# Side-chain substitutions in a minibinder against a DUF4376 domain-containing protein

Target, a DUF4376 domain-containing protein: MSESEPFGVNAAGERVPLSADDVAWIESMRDISSVDLAAYAASARWGAEVAGAKWNGWDLPTDDRSQAKYMAELQAVGLGVRGDPSPWKFPHGFELVSNAQVEEMAVAARVHVLACFAREGEVQAAISAGDVTTTPAIDEAFADVSAPWSASA

Starting binder: SLSYLIEQLEQLIRQLDQAEEILNAYQQQYDQGGISEEREEHLEKMIQKFEERIQKLERYIDRVEEIIIKALEQ

Computed backbone of the complex, before any changes:
Amino acid sequence: MSESEPFGVNAAGERVPLSADDVAWIESMRDISSVDLAAYAASARWGAEVAGAKWNGWDLPTDDRSQAKYMAELQAVGLGVRGDPSPWKFPHGFELVSNAQVEEMAVAARVHVLACFAREGEVQAAISAGDVTTTPAIDEAFADVSAPWSASA
Amino acid sequence: SLSYLIEQLEQLIRQLDQAEEILNAYQQQYDQGGISEEREEHLEKMIQKFEERIQKLERYIDRVEEIIIKALEQ
Repeated sequence: MSESEPFGVNAAGERVPLSADDVAWIESMRDISSVDLAAYAASARWGAEVAGAKWNGWDLPTDDRSQAKYMAELQAVGLGVRGDPSPWKFPHGFELVSNAQVEEMAVAARVHVLACFAREGEVQAAISAGDVTTTPAIDEAFADVSAPWSASA
Repeated sequence: SLSYLIEQLEQLIRQLDQAEEILNAYQQQYDQGGISEEREEHLEKMIQKFEERIQKLERYIDRVEEIIIKALEQ
């Protein structure tokens, strides 16, 4: 169906188009779209997610395993199998933690994770709008996910 | 056309610059340390991903430049 490309320069000195192979390759490469900043923002969100939160003035780890441990301890509270209070090992050492405090810790960890994802949504929208264009701007957005944030141009 | 090729080349160069910035940011995070083993592994994967991306962009830039040169010679 398509015509072959003209060959060479004809006797009138007319230029010929690019070869079919070159045209096809150029058209194939236009699908090489960049999602690099979006990937960086998702990585920064995960970094903030697992970096820890604060509770009761103490460091509350929020890595994936720690997140699971808060939920499991909360389940033990709900099942009535947790002594009230019982020891819990924090990064700074052991503290007696009441069942009500387990609930507070589980909520604090969950609020932190939700805040990280909410911030990523804001950052991804700002990236798409062209309002955030650099890695330091993305890093700043995740420095404190509990604080208000707005894109800066 | 030649203007289209130049636009594609400029776009690839901007993507390369951005990928290099991102790689540098990941490398700095990795080199600073003070992060979990899980985060270290993630950064290693991202560094490799962006090294491969940069190599691909460099090959594409080279190819577009070759096409531009061929078009100018014709």

Every structure and effect described here is a computational prediction, with no laboratory measurement behind it.

## Binder helix 1 and the target surface around Y40

The first candidate changes the binder's Q to R at position 11 and Q to K at position 29, which together are expected to enhance affinity. Both sites lie in helix 1. Q11 has no stable partner, whereas R11 lies against target I26, M29 and R30 and hydrogen-bonds to the nearby backbone. K29 keeps the hydrogen bond to target Y40, and its positive charge adds a salt bridge to target D139. The pose also moves, so the credit cannot be divided. Both substitutions are carried forward.

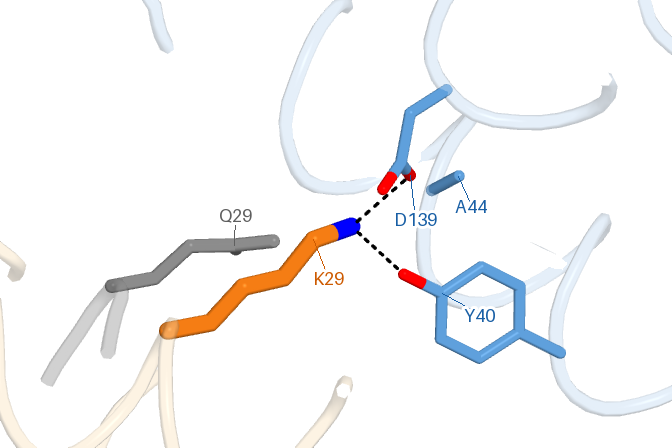
Q to K at position 29 near target Y40, A44 and D139, with the old side chain gray, the new one orange and target residues blue. Here and below, any dashes link polar atoms that lie close in one sampled model; the text follows the consensus of the predictions, so the two can differ.

Changing E to I at position 21 and Y to W at position 26 is expected to hurt. Binder E21 touches target T134 and hydrogen-bonds to the backbone of T135; isoleucine cannot form that side-chain bond and finds no lasting contact. Binder W26 adds contact with target A39 and a hydrogen bond to S43, but binder K29 loses its bond to target Y40. The losses may outweigh the gains, and the pair is dropped.

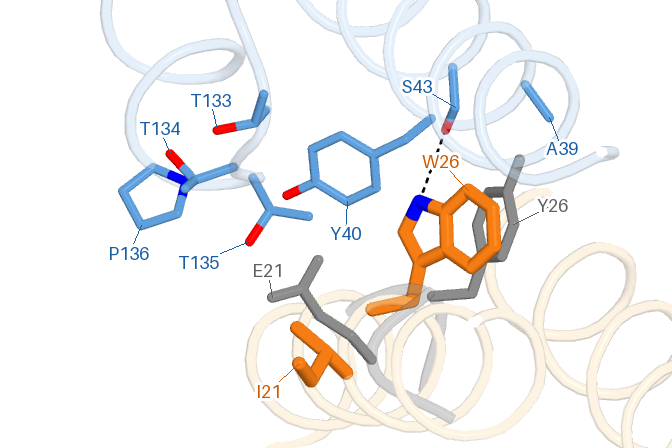
Y to W at position 26 and E to I at position 21, with target A39, Y40, S43 and T133 to P136.

A large reduction in affinity is expected from Q to W at position 8 with H to Q at position 42. In the best design so far, binder Q8 rests on target I26, while H42 in helix 2 hydrogen-bonds to target S43 and leans on W46. The candidate has no reliable pose, so neither the added bulk nor the lost ring can be singled out. It is discarded.

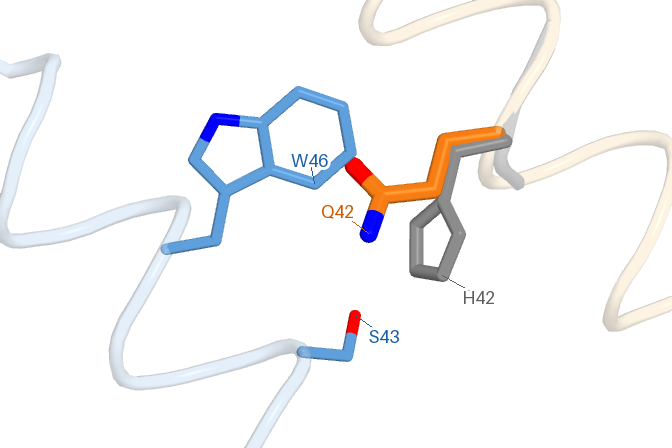
H to Q at position 42, laid onto the earlier pose, with target S43 and W46.

## The target's W25 patch and other binder contacts

Y to W at position 60, in helix 2, is expected to leave affinity about the same. Binder Y60 packs against target W25, and the larger ring also reaches target M29. This extra nonpolar contact brings no evident benefit, so tyrosine stays.

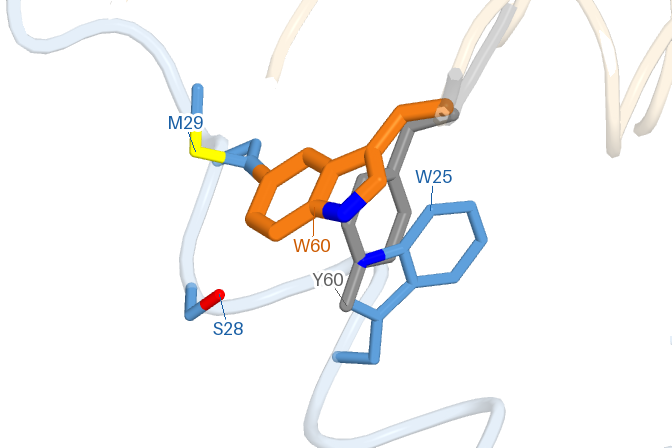
Y to W at position 60, with target W25, S28 and M29.

R to H at position 11 combined with L to F at position 12 is expected to reduce affinity. Binder F12 covers target W25, I26 and M29, a patch that leucine only grazes. The shorter H11, however, gives up arginine's packing and backbone bonds at target I26 and M29, contacting only R30. Lost reach or a poorly fitting ring could be responsible, and neither substitution is kept.

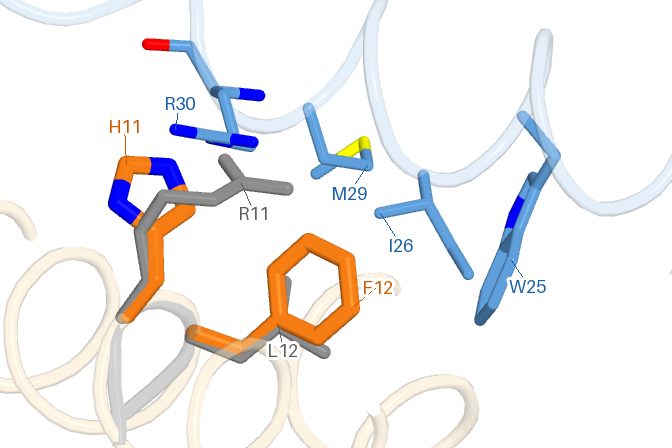
R to H at position 11 and L to F at position 12, with the old binder laid onto the new pose beside target W25, I26, M29 and R30.

Little change is expected from K to Y at position 56 with K to R at position 70, both in helix 2. Binder K56 lies against target W25, a contact the tyrosine does not retain, and neither residue at position 70 holds on to the target. Both sites appear peripheral here, and the lysines remain.

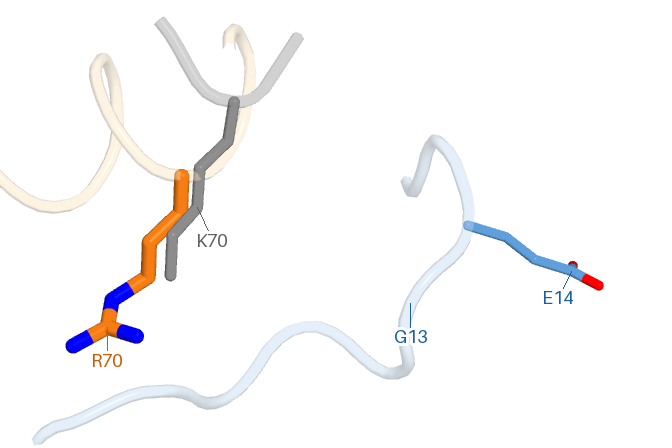
K to R at position 70, with target G13 and E14.

A to K at position 25 is expected to be neutral. Like the alanine, binder K25 sits against target Y40 and T135, and it adds a hydrogen bond to T135 and a salt bridge to D139. The pose shifts, and binder Q15 and E21 lose their bonds to the target backbone. These changes may cancel, particularly as binder K29 already pairs with target D139. Alanine is retained.

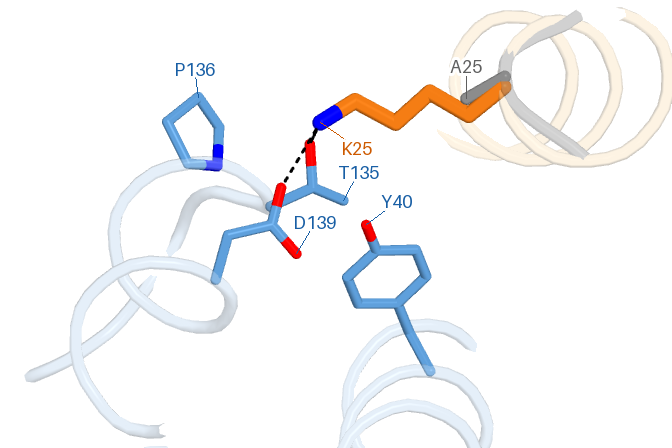
A to K at position 25, with the old binder laid onto the new pose beside target Y40, T135, P136 and D139.

The next candidate, Q to Y at position 8 with Y to V at position 60, is expected to hurt. The new binder residues keep the old partners, target I26 and W25 respectively, although valine offers much less surface than a ring. Farther away, binder E21 and R39 lose bonds to the target backbone. The local contacts do not settle the cause, and the pair is left behind.

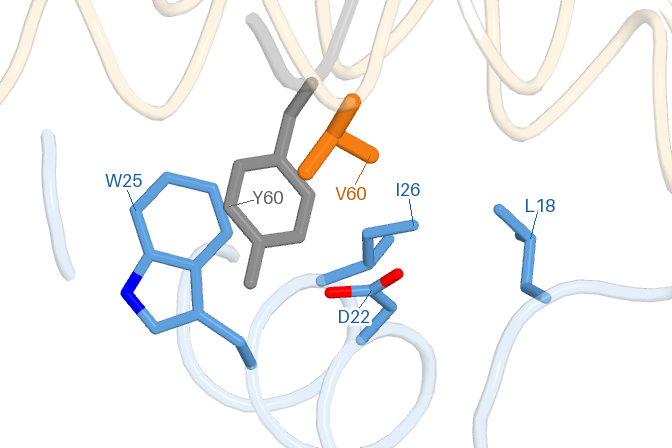
Y to V at position 60, with target L18, D22, W25 and I26.

V to M at position 64 is expected to help. In the best design so far, this helix 2 valine makes no consistent target contact. The longer, flexible methionine reaches target W25 and M29, plausibly filling space on that nonpolar patch. The pose adjusts too, bringing binder Y4 to target R30 and binder Q15 to target S34. M64 is carried forward.

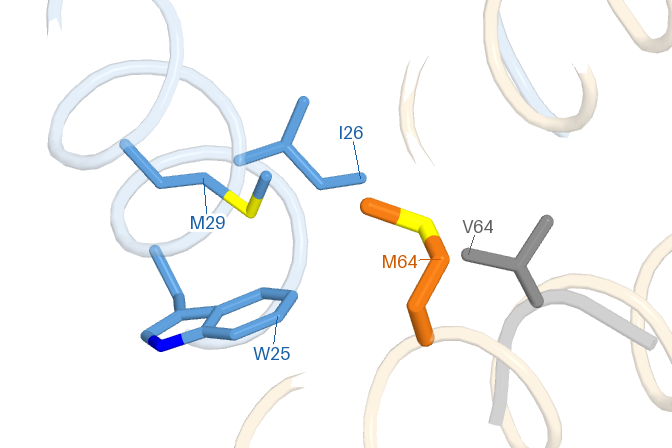
V to M at position 64, with target W25, I26 and M29.

## The target surface from M29 to W46

L to H at position 5 with H to Y at position 42 is expected to reduce affinity sharply. Binder L5 only brushes target P6 and I26, while binder H42 bonds to target S43 and packs against W46. No dependable pose emerges for the candidate, which is discarded. Tyrosine may be too large at position 42, but the more polar residue at position 5 could also matter.

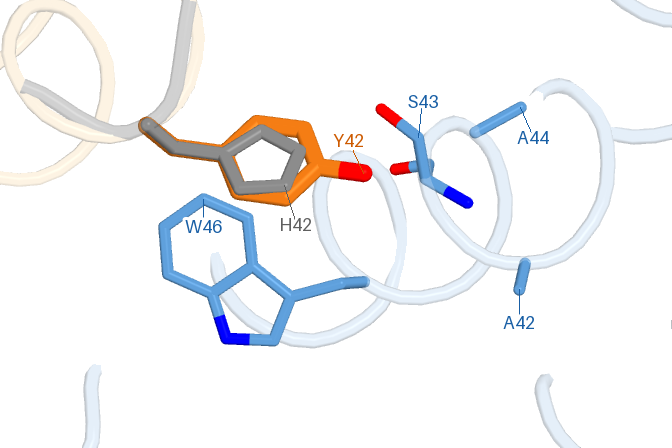
H to Y at position 42, laid onto the earlier pose, with target A42, S43, A44 and W46.

Q to R at position 18 and Y to F at position 26 are together expected to enhance affinity. Binder R18 keeps glutamine's contact with target L37 and trades a hydrogen bond to S34 for one to the backbone of T133, which suits its longer reach. Binder F26 still packs against target Y40 and S43, without the hydroxyl that bonded to S43. Binder R11 also loses backbone bonds. Neither substitution is tested alone, and both enter the best design so far.

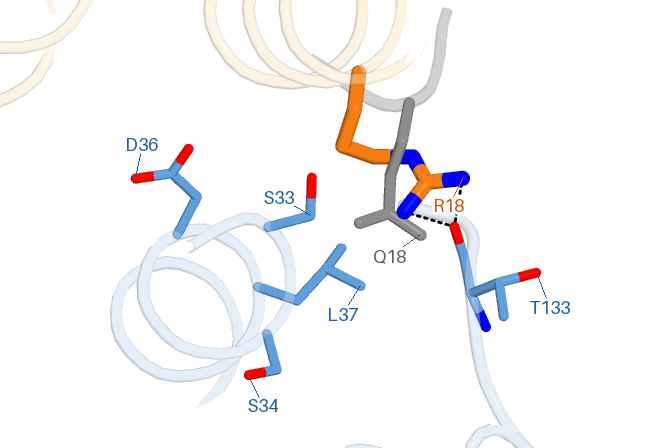
Q to R at position 18, with target S33, S34, D36, L37 and T133.

On its own, L to N at position 12 is expected to hurt. Binder L12 now packs against target M29, which asparagine scarcely reaches. A short polar amide is probably a poor partner for that nonpolar side chain, even though binder R11 and Q15 gain contacts nearby. Leucine stays.

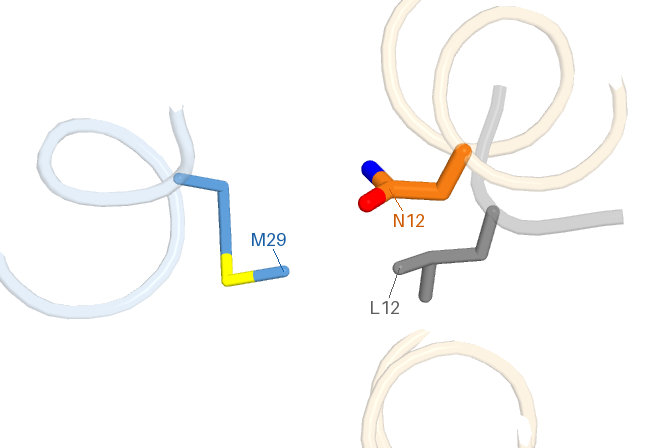
L to N at position 12, with target M29.

I to N at position 22 with I to P at position 67 is expected to hurt severely. Binder I22 nestles among target D36, L37, Y40 and T135, and binder I67 lies on target D22 and W25. The candidate cannot be placed with confidence and is dropped. Asparagine puts a polar group into a packed site, and proline tends to disrupt helices, so either could be the cause.

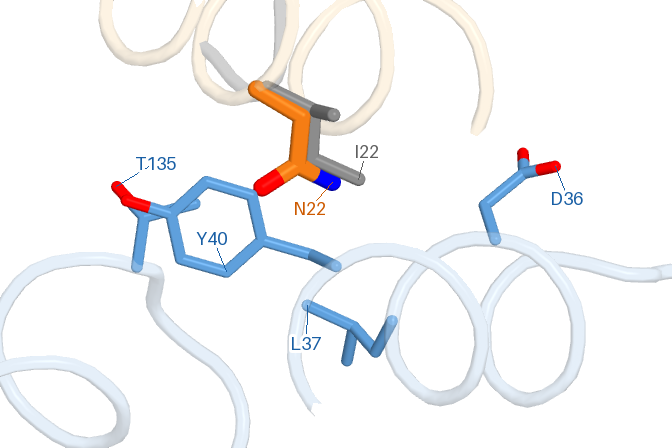
I to N at position 22, laid onto the earlier pose, with target D36, L37, Y40 and T135.

Affinity is expected to fall with R to A at position 39. In helix 2, binder R39 hydrogen-bonds to the backbone of target S43 and lies over G47, whereas alanine makes only glancing contact with target W46. The loss could reflect the missing bond or the missing bulk. Arginine is retained.

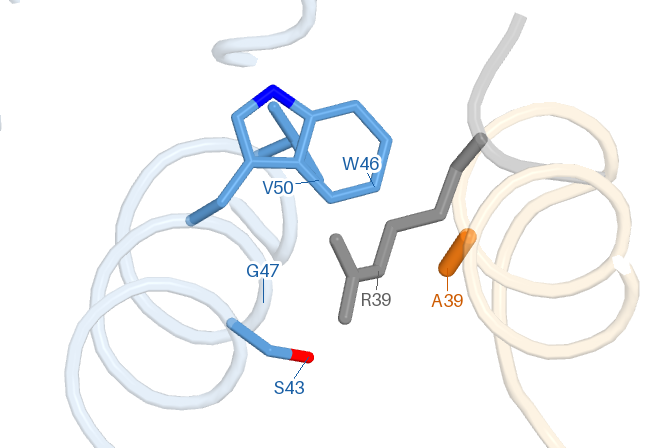
R to A at position 39, with target S43, W46, G47 and V50.

R to L at position 39 with L to E at position 43 is expected to make little difference. Binder L39 also lacks the backbone bond but packs against target W46. Binder position 43 goes from skimming target S43 to having no stable contact. Compared with alanine, this suggests that enough packing at position 39 can replace the hydrogen bond. Neither substitution is adopted.

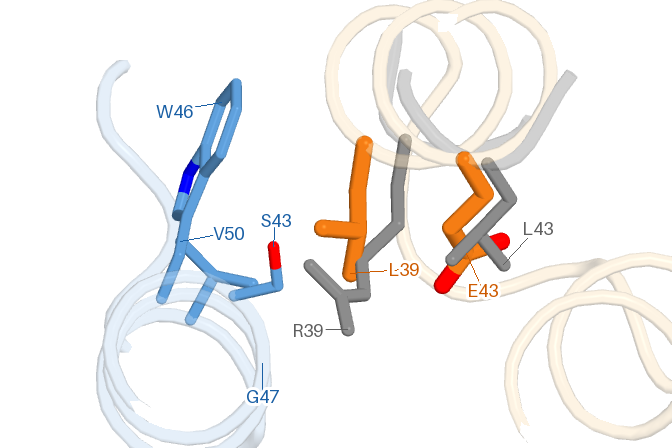
R to L at position 39 and L to E at position 43, with target S43, W46, G47 and V50.

## Binder helix 2 near target D22 and W46

K to R at position 70, this time alone, is expected to have no appreciable effect. Binder K70 hardly reaches target D22, while arginine forms a salt bridge with it. An exposed ion pair may add little when binder R63 already engages the same aspartate. Lysine stays.

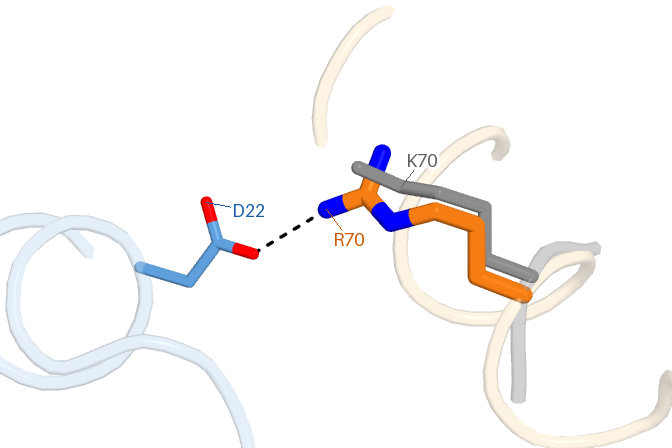
K to R at position 70, with target D22.

L to M at position 12 with R to N at position 63 is expected to reduce affinity greatly. Binder M12 keeps the contact with target M29 and adds W25. Binder R63 pairs with target D22 and packs against W25, but the short, neutral asparagine does neither. Position 63 is the likelier cause, although the candidate does not isolate it, and both substitutions are dropped.

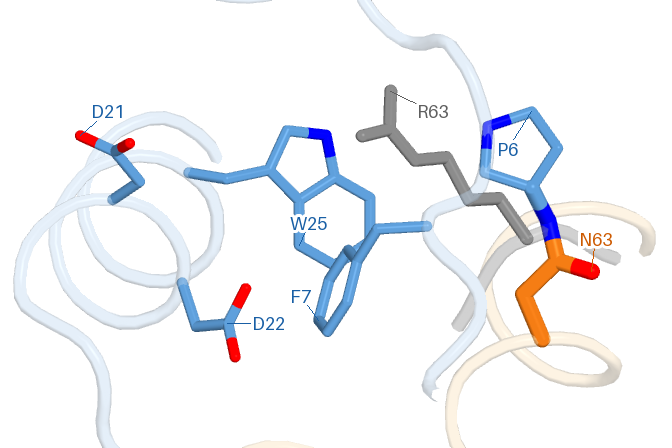
R to N at position 63, with target P6, F7, D21, D22 and W25.

R to F at position 63 is expected to hurt. The ring packs against target E5, F7 and W25 but cannot form the salt bridge to D22. The pose moves, and binder I22 loses contact with target Y40 and T135. Nonpolar packing apparently cannot replace arginine's combination of charge and length, so R63 remains.

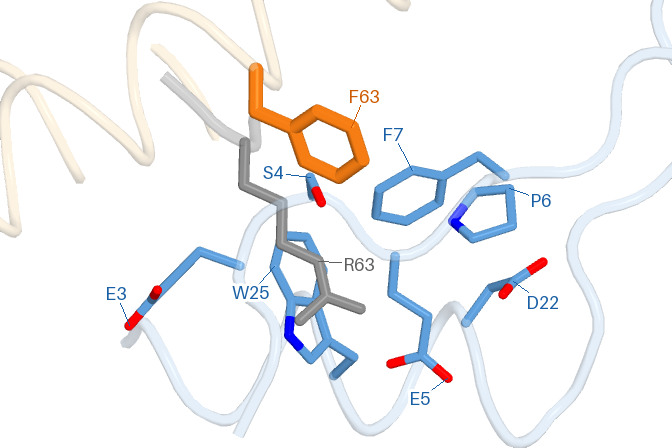
R to F at position 63, with target E5, F7, D22 and W25.

H to Q at position 42 with M to V at position 64 is expected to hurt substantially. Binder Q42 keeps the hydrogen bond to target S43 and the contact with W46, but no longer packs against S43. Binder V64 touches target W25 without reaching I26 as methionine does. Binder K29 also loses its bond to target Y40. Undoing the earlier methionine substitution probably contributes, and the share due to position 42 is unresolved. Neither change is kept.

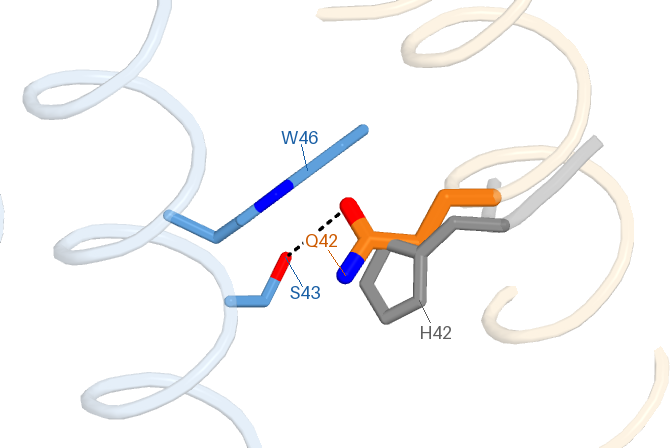
H to Q at position 42, with target S43 and W46.

## The resulting interface

The best design overall carries R11, R18, F26, K29 and M64. Its modelled interface is confident, and its expected affinity is much higher than that of the starting binder.

Final binder: SLSYLIEQLERLIRQLDRAEEILNAFQQKYDQGGISEEREEHLEKMIQKFEERIQKLERYIDRMEEIIIKALEQ

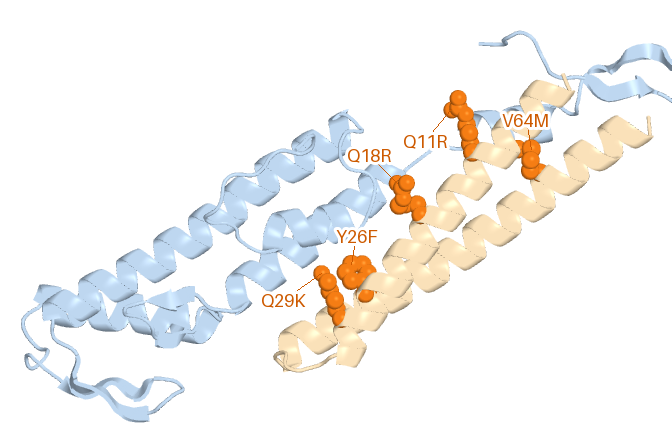
The final complex, with the target pale blue, the binder pale orange and the side chains that differ from the start as orange spheres.

The predictions favor nonpolar cover for target W25, I26 and M29, supplied by binder L12, Y60, M64 and I67. Methionine's reach is preferred to valine at position 64, and position 60 accepts tyrosine or tryptophan. Around target Y40, the favored design packs binder I22, A25 and F26, with E21 beside target T134 and T135.

Long, positive side chains suit the surrounding acidic residues and backbone. Binder R63 pairs with target D22, and binder K29 with D139. Binder R18 reaches the backbone of target T133, and binder R53, never varied, pairs with target D36. Binder R11 arrives with a predicted gain but is not among the final design's main contacts. Near target S43 and W46, the predictions favor a sizeable side chain at binder position 39 and histidine at 42, though that histidine is only ever replaced alongside another substitution.

The predictions argue against asparagine at binder position 12, alanine at 39 and loss of the charge at 63. A polar residue at 22 and proline at 67 are also suspect, on the evidence of one combined candidate. Further salt bridges to target aspartates that already have a partner bring no expected gain.